Biochemist: How does a binder cover a greasy helical surface with charged side chains crowding its edges? That is the problem posed by this bacterial DUF721 domain-containing protein, and the starting point is an 85-residue minibinder.

Target: MKSKRKKTKGFDSLSDILPNVINTFRHSPDEKLLQVFEIWNQAVGESVSQNAQPSAFKGRLLLVEVNSSVWMHQLQFLKEDIIRKINETMEEEVVEDIKFKIGTP

Starting binder: SNYFLYKILERIKNKFERVVDLIEDIVENEDLSEEEQEELEELIQVTFDFIERALKLVNGKDARLKRLYERLKRAKAKFLAKIAQ

Modelled complex:
């Protein structure tokens, strides 16, 4: 039975399905990651961007993979500055915290 | 050299493909109300915006993204022709 209440995808009308697809697509972690990648070099500078890269969002936690322990230690000290620069450039509080981890060997 | 961007882009391209598949299917097989036409137009535009952003990150050098862009462009043209009648 179809209902006037909004439903998830499936046998609902297109007017129910399309807004849900648009909303999910716009608010996915993948969109936030793509936006962060676009501004990453600007936000952190060339030297950092060559040695550290965004890898995922878990909610408002940005995961950043780093290629060496030397860079990881330096970036821990810069974490709050990096968060501020990302959010200022995005004009939105996209990132609440960053977790740095060393990439795979 | 940018392994992590590559991994993320592969996941994103899979999502783009599913959305482009949906758009193509709707344009080909459905009669749309005025509200649904407006919603599909918005979905098409949002999808273009994402594909274009991803293409910018790879300096236009990703064959799959180019193919998705061209598919979406053709689907939009079919959609616009359909609603103009």
């Amino acid at each position: 039975m179809k209902s006037k209440r909004k439903k998830t995808k499936g046998f609902d009308s297109l007017s129910d399905i399309l807004p849900n697809v648009i909303n999910t697509f716009r608010h996915s972690p993948d969109e936030k990651l793509l936006q962060v990648f676009e501004i990453w070099n600007q936000a952190v500078g060339e030297s950092v961007s060559q040695n550290a890269q965004p890898s995922a969002f878990k909610g408002r936690l940005l995961l950043v993979e780093v290629n060496s322990s030397v860079w990881m230690h330096q970036l821990q000290f810069l974490k709050e500055d990096i968060i501020r620069k990302i959010n200022e450039t995005m004009e939105e509080e996209v990132v609440e915290d960053i977790k740095f981890k060393i990439g795979t060997p | 050299s940018n392994y992590f961007l590559y991994k993320i882009l592969e996941r994103i391209k899979n999502k783009f493909e599913r959305v482009v598949d949906l758009i193509e299917d709707i344009v080909e097989n459905e009669d749309l109300s005025e509200e649904e036409q407006e919603e599909l137009e918005e979905l098409i535009q949002v999808t273009f915006d994402f594909i274009e952003r991803a293409l910018k990150l790879v300096n236009g050098k990703d064959a799959r993204l180019k193919r998705l862009y061209e598919r979406l462009k053709r689907a939009k043209a079919k959609f616009l022709a359909k609603i103009a009648q």

Structural biologist: Every structure and effect here is computed, with no experiment to confirm it. Two binder helices cover the target's hydrophobic stretch from L14 to F37, while charged binder residues pair with target R26, D30 and E38. The binder's N-terminus reaches the strands bearing target Q53, S55 and E65.

Biochemist: We compare each mutant with the best so far, the parent sequence. What about L to E at position 5 with L to V at position 32?

Structural biologist: Predicted affinity decreases. Binder L5 rests on target F37, but glutamate finds no steady partner, plausibly because a charge suits that ring poorly. Either loop residue at 32 only grazes target L14.

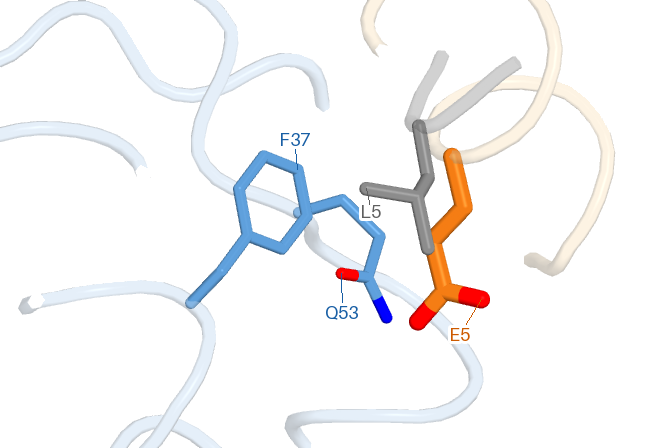
L to E at position 5 near target F37 and Q53, with the old side chain gray, the new one orange and target residues blue. Only one of the repeated predictions is pictured each time, with dashes for its possible hydrogen bonds; the text goes by what most predictions agree on, which may be fewer bonds.

Biochemist: And L to W at position 5 with I to L at position 12?

Structural biologist: This mutant ranks lower. Tryptophan still meets target F37, but leucine at 12 keeps only target D30 and loses L34. Binder K56 also loses its salt bridge to target E38. Either swap could be responsible.

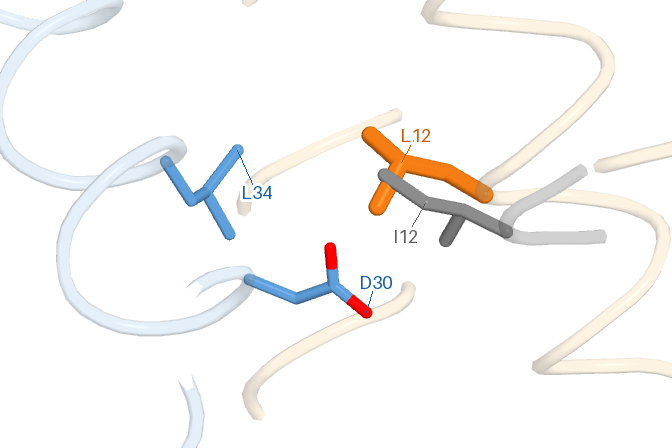
I to L at position 12, with target D30 and L34.

Biochemist: What about F to H at position 4 with I to F at position 8?

Structural biologist: The pair is predicted to be beneficial and becomes the parent sequence. Histidine adds a hydrogen bond to target E65 and touches S55. Phenylalanine extends position 8's reach from target L33 and F37 to D30 and L34. Both look useful, though neither is isolated.

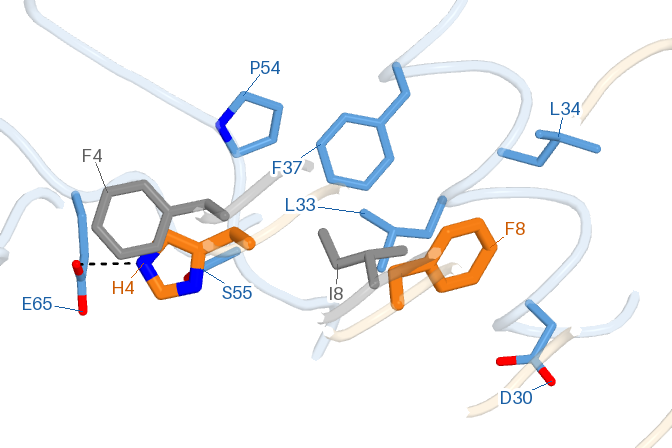
F to H at position 4 and I to F at position 8, with target L33, L34, F37, S55 and E65.

Biochemist: How do H to S at position 4 and L to Y at position 57 fare?

Structural biologist: Predicted affinity is far lower. Serine keeps the hydrogen bond to target E65 but loses the packing against it. Tyrosine touches target F37 and E38 as leucine does, while binder R53 loses packing against E38. These modest changes hardly explain so large a drop.

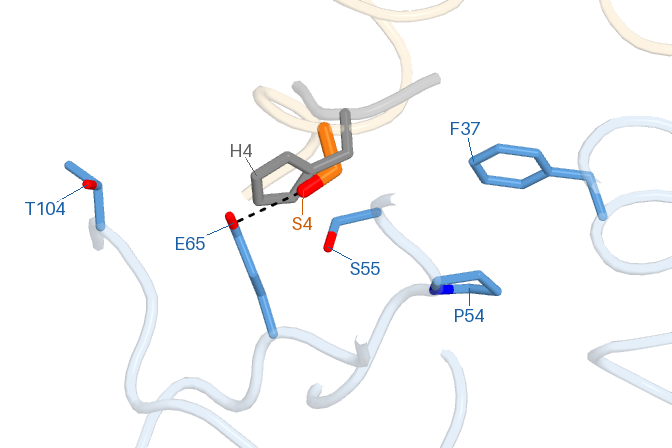
H to S at position 4, with target S55 and E65.

Biochemist: Take H to F at position 4 with F to L at position 50.

Structural biologist: That is predicted to be neutral, so the parent sequence stays. Position 4 trades its hydrogen bond for contact with target Q53. The smaller leucine keeps target F25 but lets go of E31 and L34.

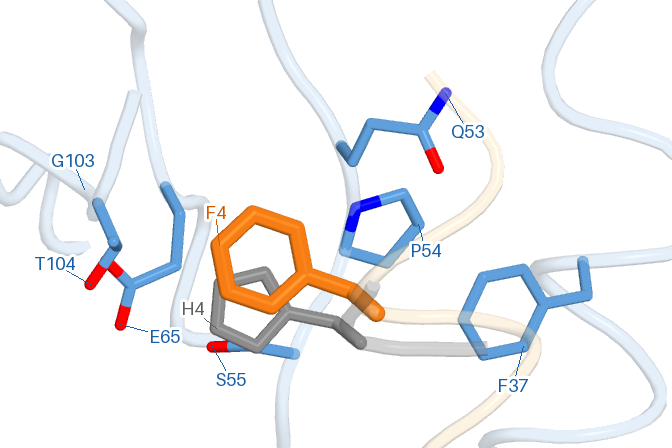
H to F at position 4, with target Q53, S55 and E65.

Biochemist: And N to L at position 2 with E to Y at position 39?

Structural biologist: The ranking hardly moves. Either residue at 2 merely brushes target Q53. Tyrosine keeps target L18 and P19 and adds I22, so extra hydrophobic contact need not bring a gain.

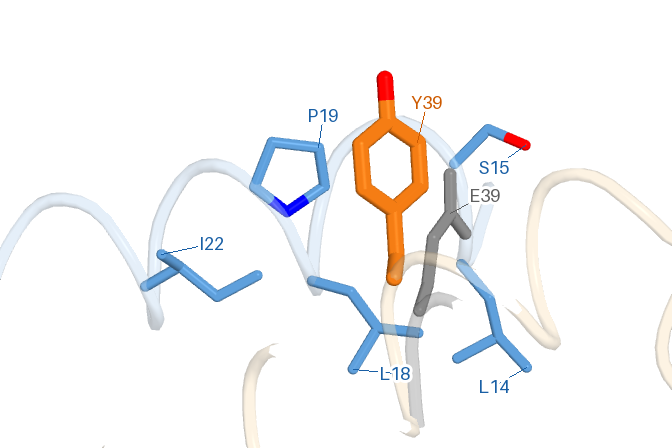
E to Y at position 39, with target L18, P19 and I22.

Biochemist: What of K to R at position 15 with V to M at position 19?

Structural biologist: Predicted affinity is about the same. Both swaps conserve their chemistry: arginine retains the salt bridge to target D30, and both positions still lie against target F25.

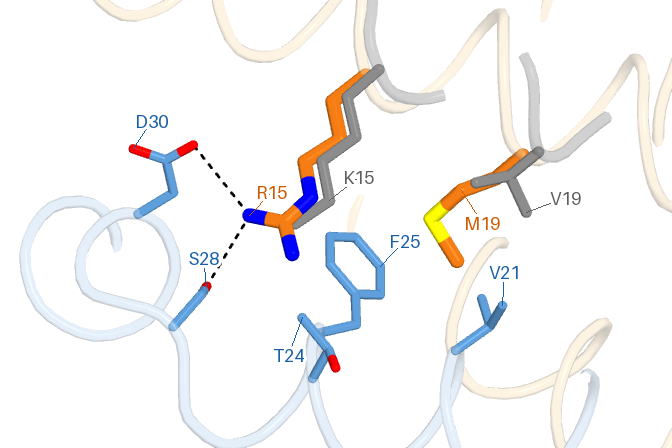
K to R at position 15 and V to M at position 19, with target F25 and D30.

Biochemist: Suppose K to R at position 15 comes with F to S at position 50.

Structural biologist: The computed effect is neutral. Arginine switches its salt bridge from target D30 to E31 and hydrogen-bonds to S28. Serine loses target L34 but still touches F25 and hydrogen-bonds to E31, perhaps compensating for the missing ring.

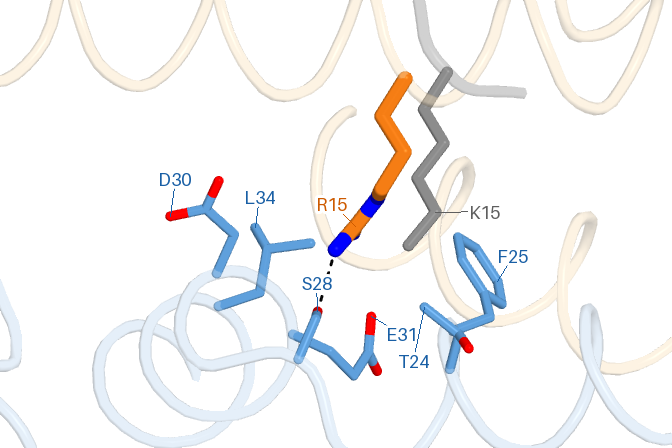
K to R at position 15, with target F25, S28, D30 and E31.

Biochemist: What about E to T at position 30 with L to Y at position 40?

Structural biologist: This mutant ranks level with the parent sequence. Threonine, in the binder's loop, keeps target L14 and loses R5, while tyrosine only skims target L18. This end of the interface seems to tolerate some loosening.

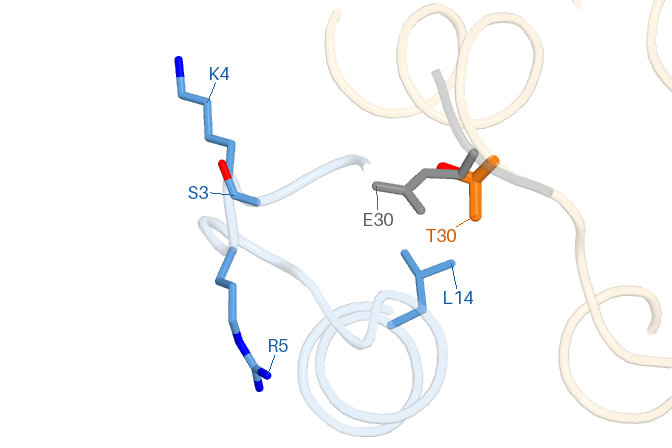
E to T at position 30, with target R5 and L14.

Biochemist: And L to F at position 22 with E to Y at position 30?

Structural biologist: Predicted affinity is essentially unchanged. Leucine scarcely reaches target V21, whereas phenylalanine meets I17 and L18. Tyrosine exchanges target R5 for K6 and keeps L14.

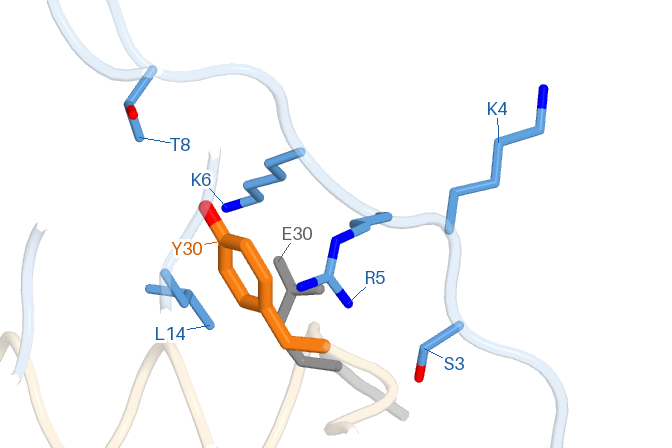
E to Y at position 30, with target R5, K6 and L14.

Biochemist: How about I to Y at position 26 with E to D at position 36?

Structural biologist: The pair is computed to be unfavorable. Both positions still touch target L14, but aspartate loses the salt bridge to target R5, perhaps being too short. Binder E30 and L40 also lose their hold on target L14 and L18, respectively, possibly displaced by the bulkier tyrosine.

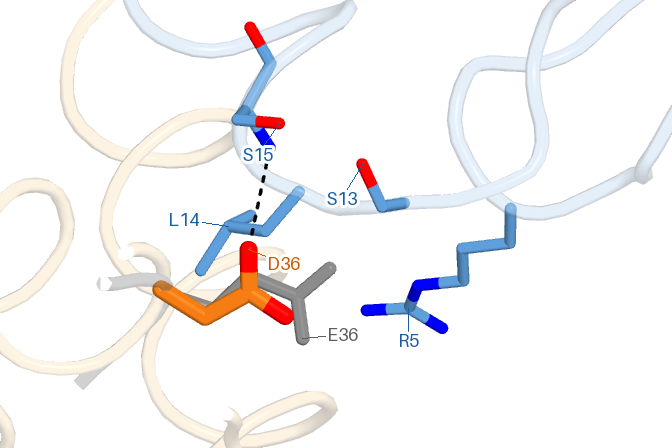
E to D at position 36, with target R5 and L14.

Biochemist: Consider Y to H at position 3 with R to P at position 53.

Structural biologist: Predicted affinity falls. Position 3 makes only glancing contact either way. Binder R53 bridges to target E31 and E38, whereas proline keeps only the contact with target L34. Losing the charge and straining the second helix are likely causes.

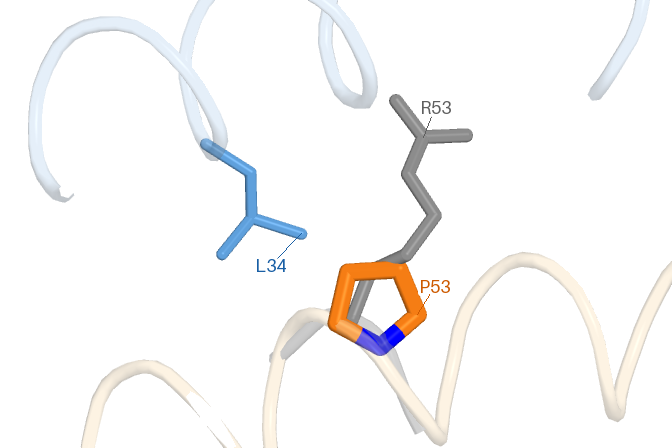
R to P at position 53 beside target L34, with the old binder laid onto the new pose.

Biochemist: What about F to L at position 8 with N to V at position 29?

Structural biologist: This mutant ranks higher and becomes the parent sequence. Leucine covers the same target D30, L33, L34 and F37, while valine has no steady partner here. Binder I12 regains target L34 and binder I26 reaches target L18, so the helix may sit better, though either swap could account for that.

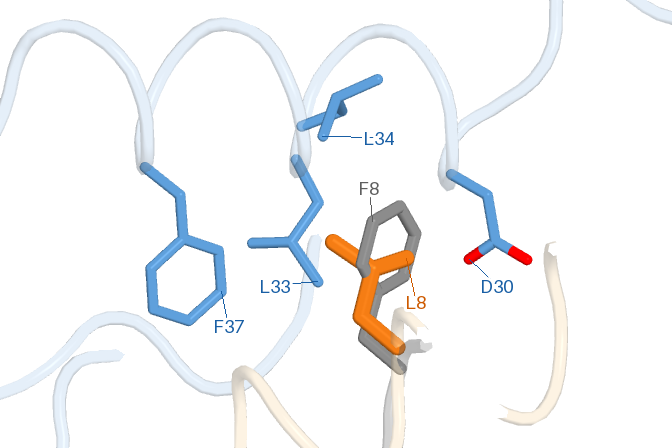
F to L at position 8, with target D30, L33, L34 and F37.

Biochemist: And F to P at position 16 with L to E at position 22?

Structural biologist: Predicted affinity decreases sharply, and the mutant cannot be placed reliably on the target. In the parent sequence, binder F16 lies against target F25, and binder L22 sits near target I17 and V21. Proline probably disrupts the first helix, while glutamate would bring charge into greasy surroundings.

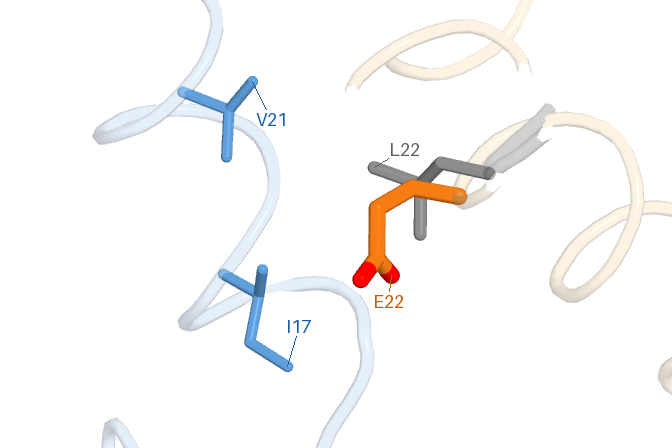
L to E at position 22, with target I17 and V21.

Biochemist: How do E to R at position 42 and V to R at position 46 fare?

Structural biologist: They are predicted to be deleterious. Position 42 loses its salt bridge to target R26 and its contact with I22, though position 46 still touches target F25. Added positive charge near target R26 plausibly repels it.

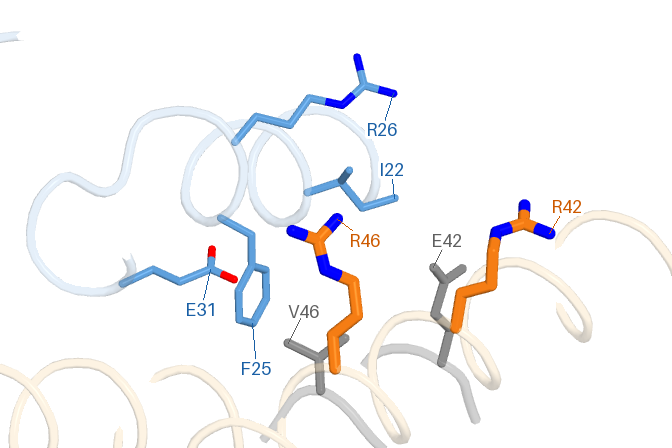
E to R at position 42 and V to R at position 46, with target I22, F25 and R26.

Biochemist: Take H to P at position 4 with F to S at position 50.

Structural biologist: Predicted affinity increases, so this becomes the parent sequence. Proline gives up target E65 but keeps Q53 and S55, and binder N2 settles against target Q53. Serine again trades target L34 for a hydrogen bond to E31. Proline often suits a helix's first turn and may organize the N-terminus, but the swaps are not separated.

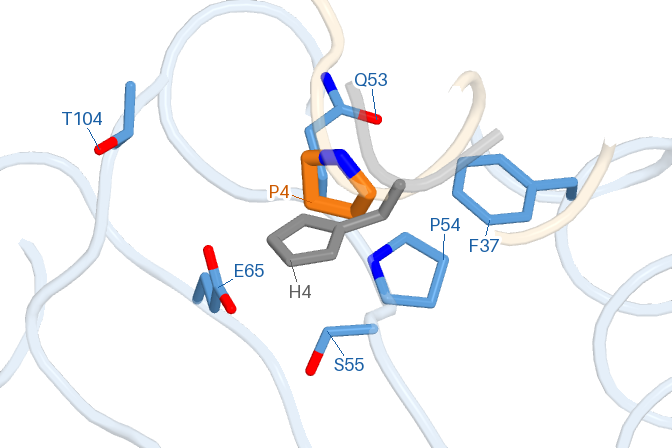
H to P at position 4, with target Q53, S55 and E65.

Biochemist: What about K to R at position 15 with L to F at position 22?

Structural biologist: The pair is predicted to be neutral. Arginine reaches target F25, where lysine now only brushes S28. Phenylalanine keeps target V21 and exchanges F11 for L18, which binder I26 loses, so contact seems mostly redistributed.

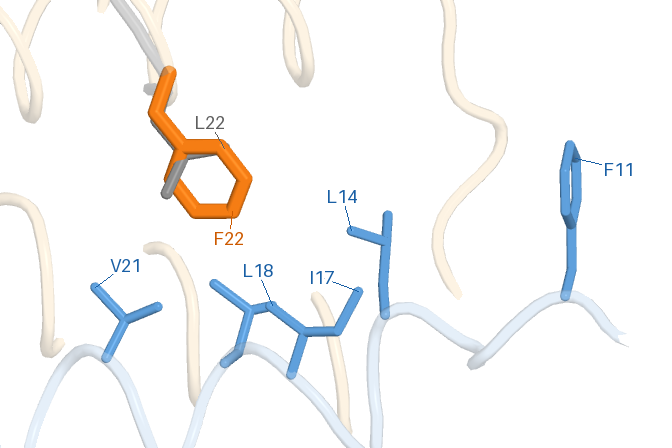
L to F at position 22, with target F11, L18 and V21.

Biochemist: And P to M at position 4 with D to R at position 31?

Structural biologist: This mutant ranks lower. Methionine adds target F37, P54 and E65 and a backbone hydrogen bond to Q53, but binder N2 loses its own hydrogen bond and packing there. Position 31 has no steady partner either way. The N-terminal arrangement may matter more than the area covered.

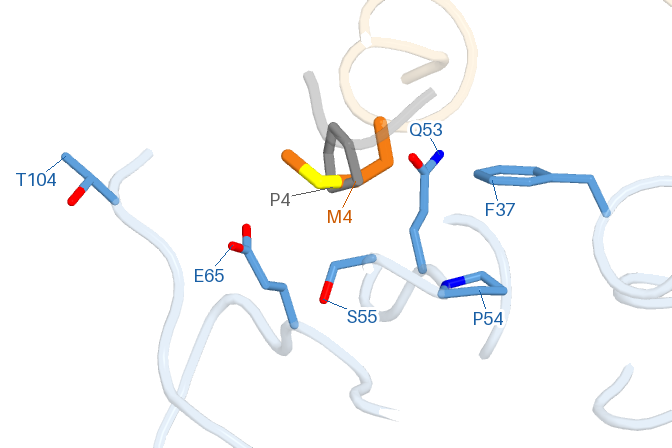
P to M at position 4, with target F37, Q53, P54, S55 and E65.

Biochemist: How about L to F at position 8 with S to D at position 33?

Structural biologist: The mutant is computed to be strongly unfavorable, so the parent sequence stays. Phenylalanine touches the same target residues as leucine, position 33 stays clear of the target, and binder N2 again loses target Q53. The contacts do not explain the size of the loss, especially as phenylalanine appears at 8 in an earlier parent sequence.

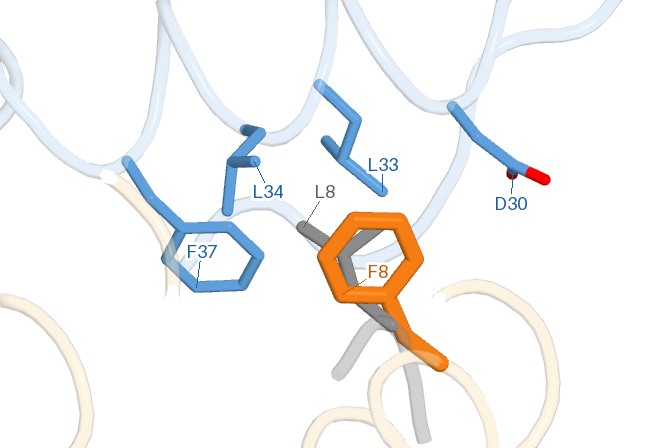
L to F at position 8, with target D30, L33, L34 and F37.

Biochemist: Which design ranks best overall?

Structural biologist: The current parent sequence, which differs from the start by P4, L8, V29 and S50. Its predicted affinity is far higher, and its interface is confidently modelled.

Final binder: SNYPLYKLLERIKNKFERVVDLIEDIVEVEDLSEEEQEELEELIQVTFDSIERALKLVNGKDARLKRLYERLKRAKAKFLAKIAQ

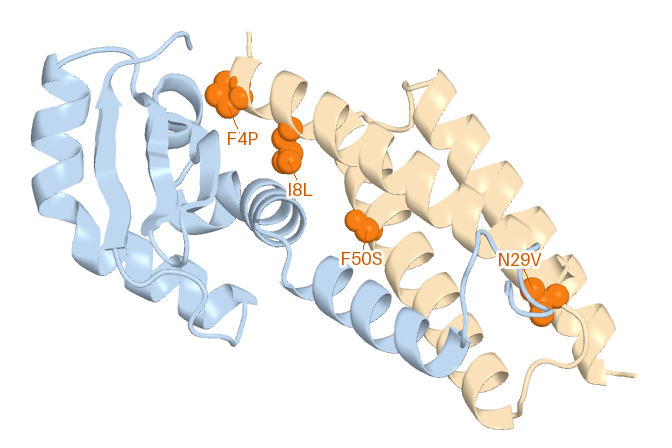
The final complex, with the target pale blue, the binder pale orange and side chains that differ from the start as orange spheres.

Biochemist: So what does this target want from a binder?

Structural biologist: The predictions favor aliphatic binder residues at 5, 8, 12 and 57 over target L33, L34 and F37, and hydrophobic ones at 16, 19, 22, 26 and 43 along the stretch from target L14 to F25. Around these, they favor complementary charges: binder E36 for target R5, E42 for target R26, R11 for target D30, and R53 and K56 for target E38. Binder P4 and N2 suit the strand at target Q53, and a small polar residue at 50 can pair with target E31.

Since the swaps come in pairs, each individual preference is an inference. The predictions disfavor mutants with charge on the greasy patches, positive residues facing target R26, or proline in the middle of a helix, and a larger side chain that touches more of the target is no guarantee of a gain.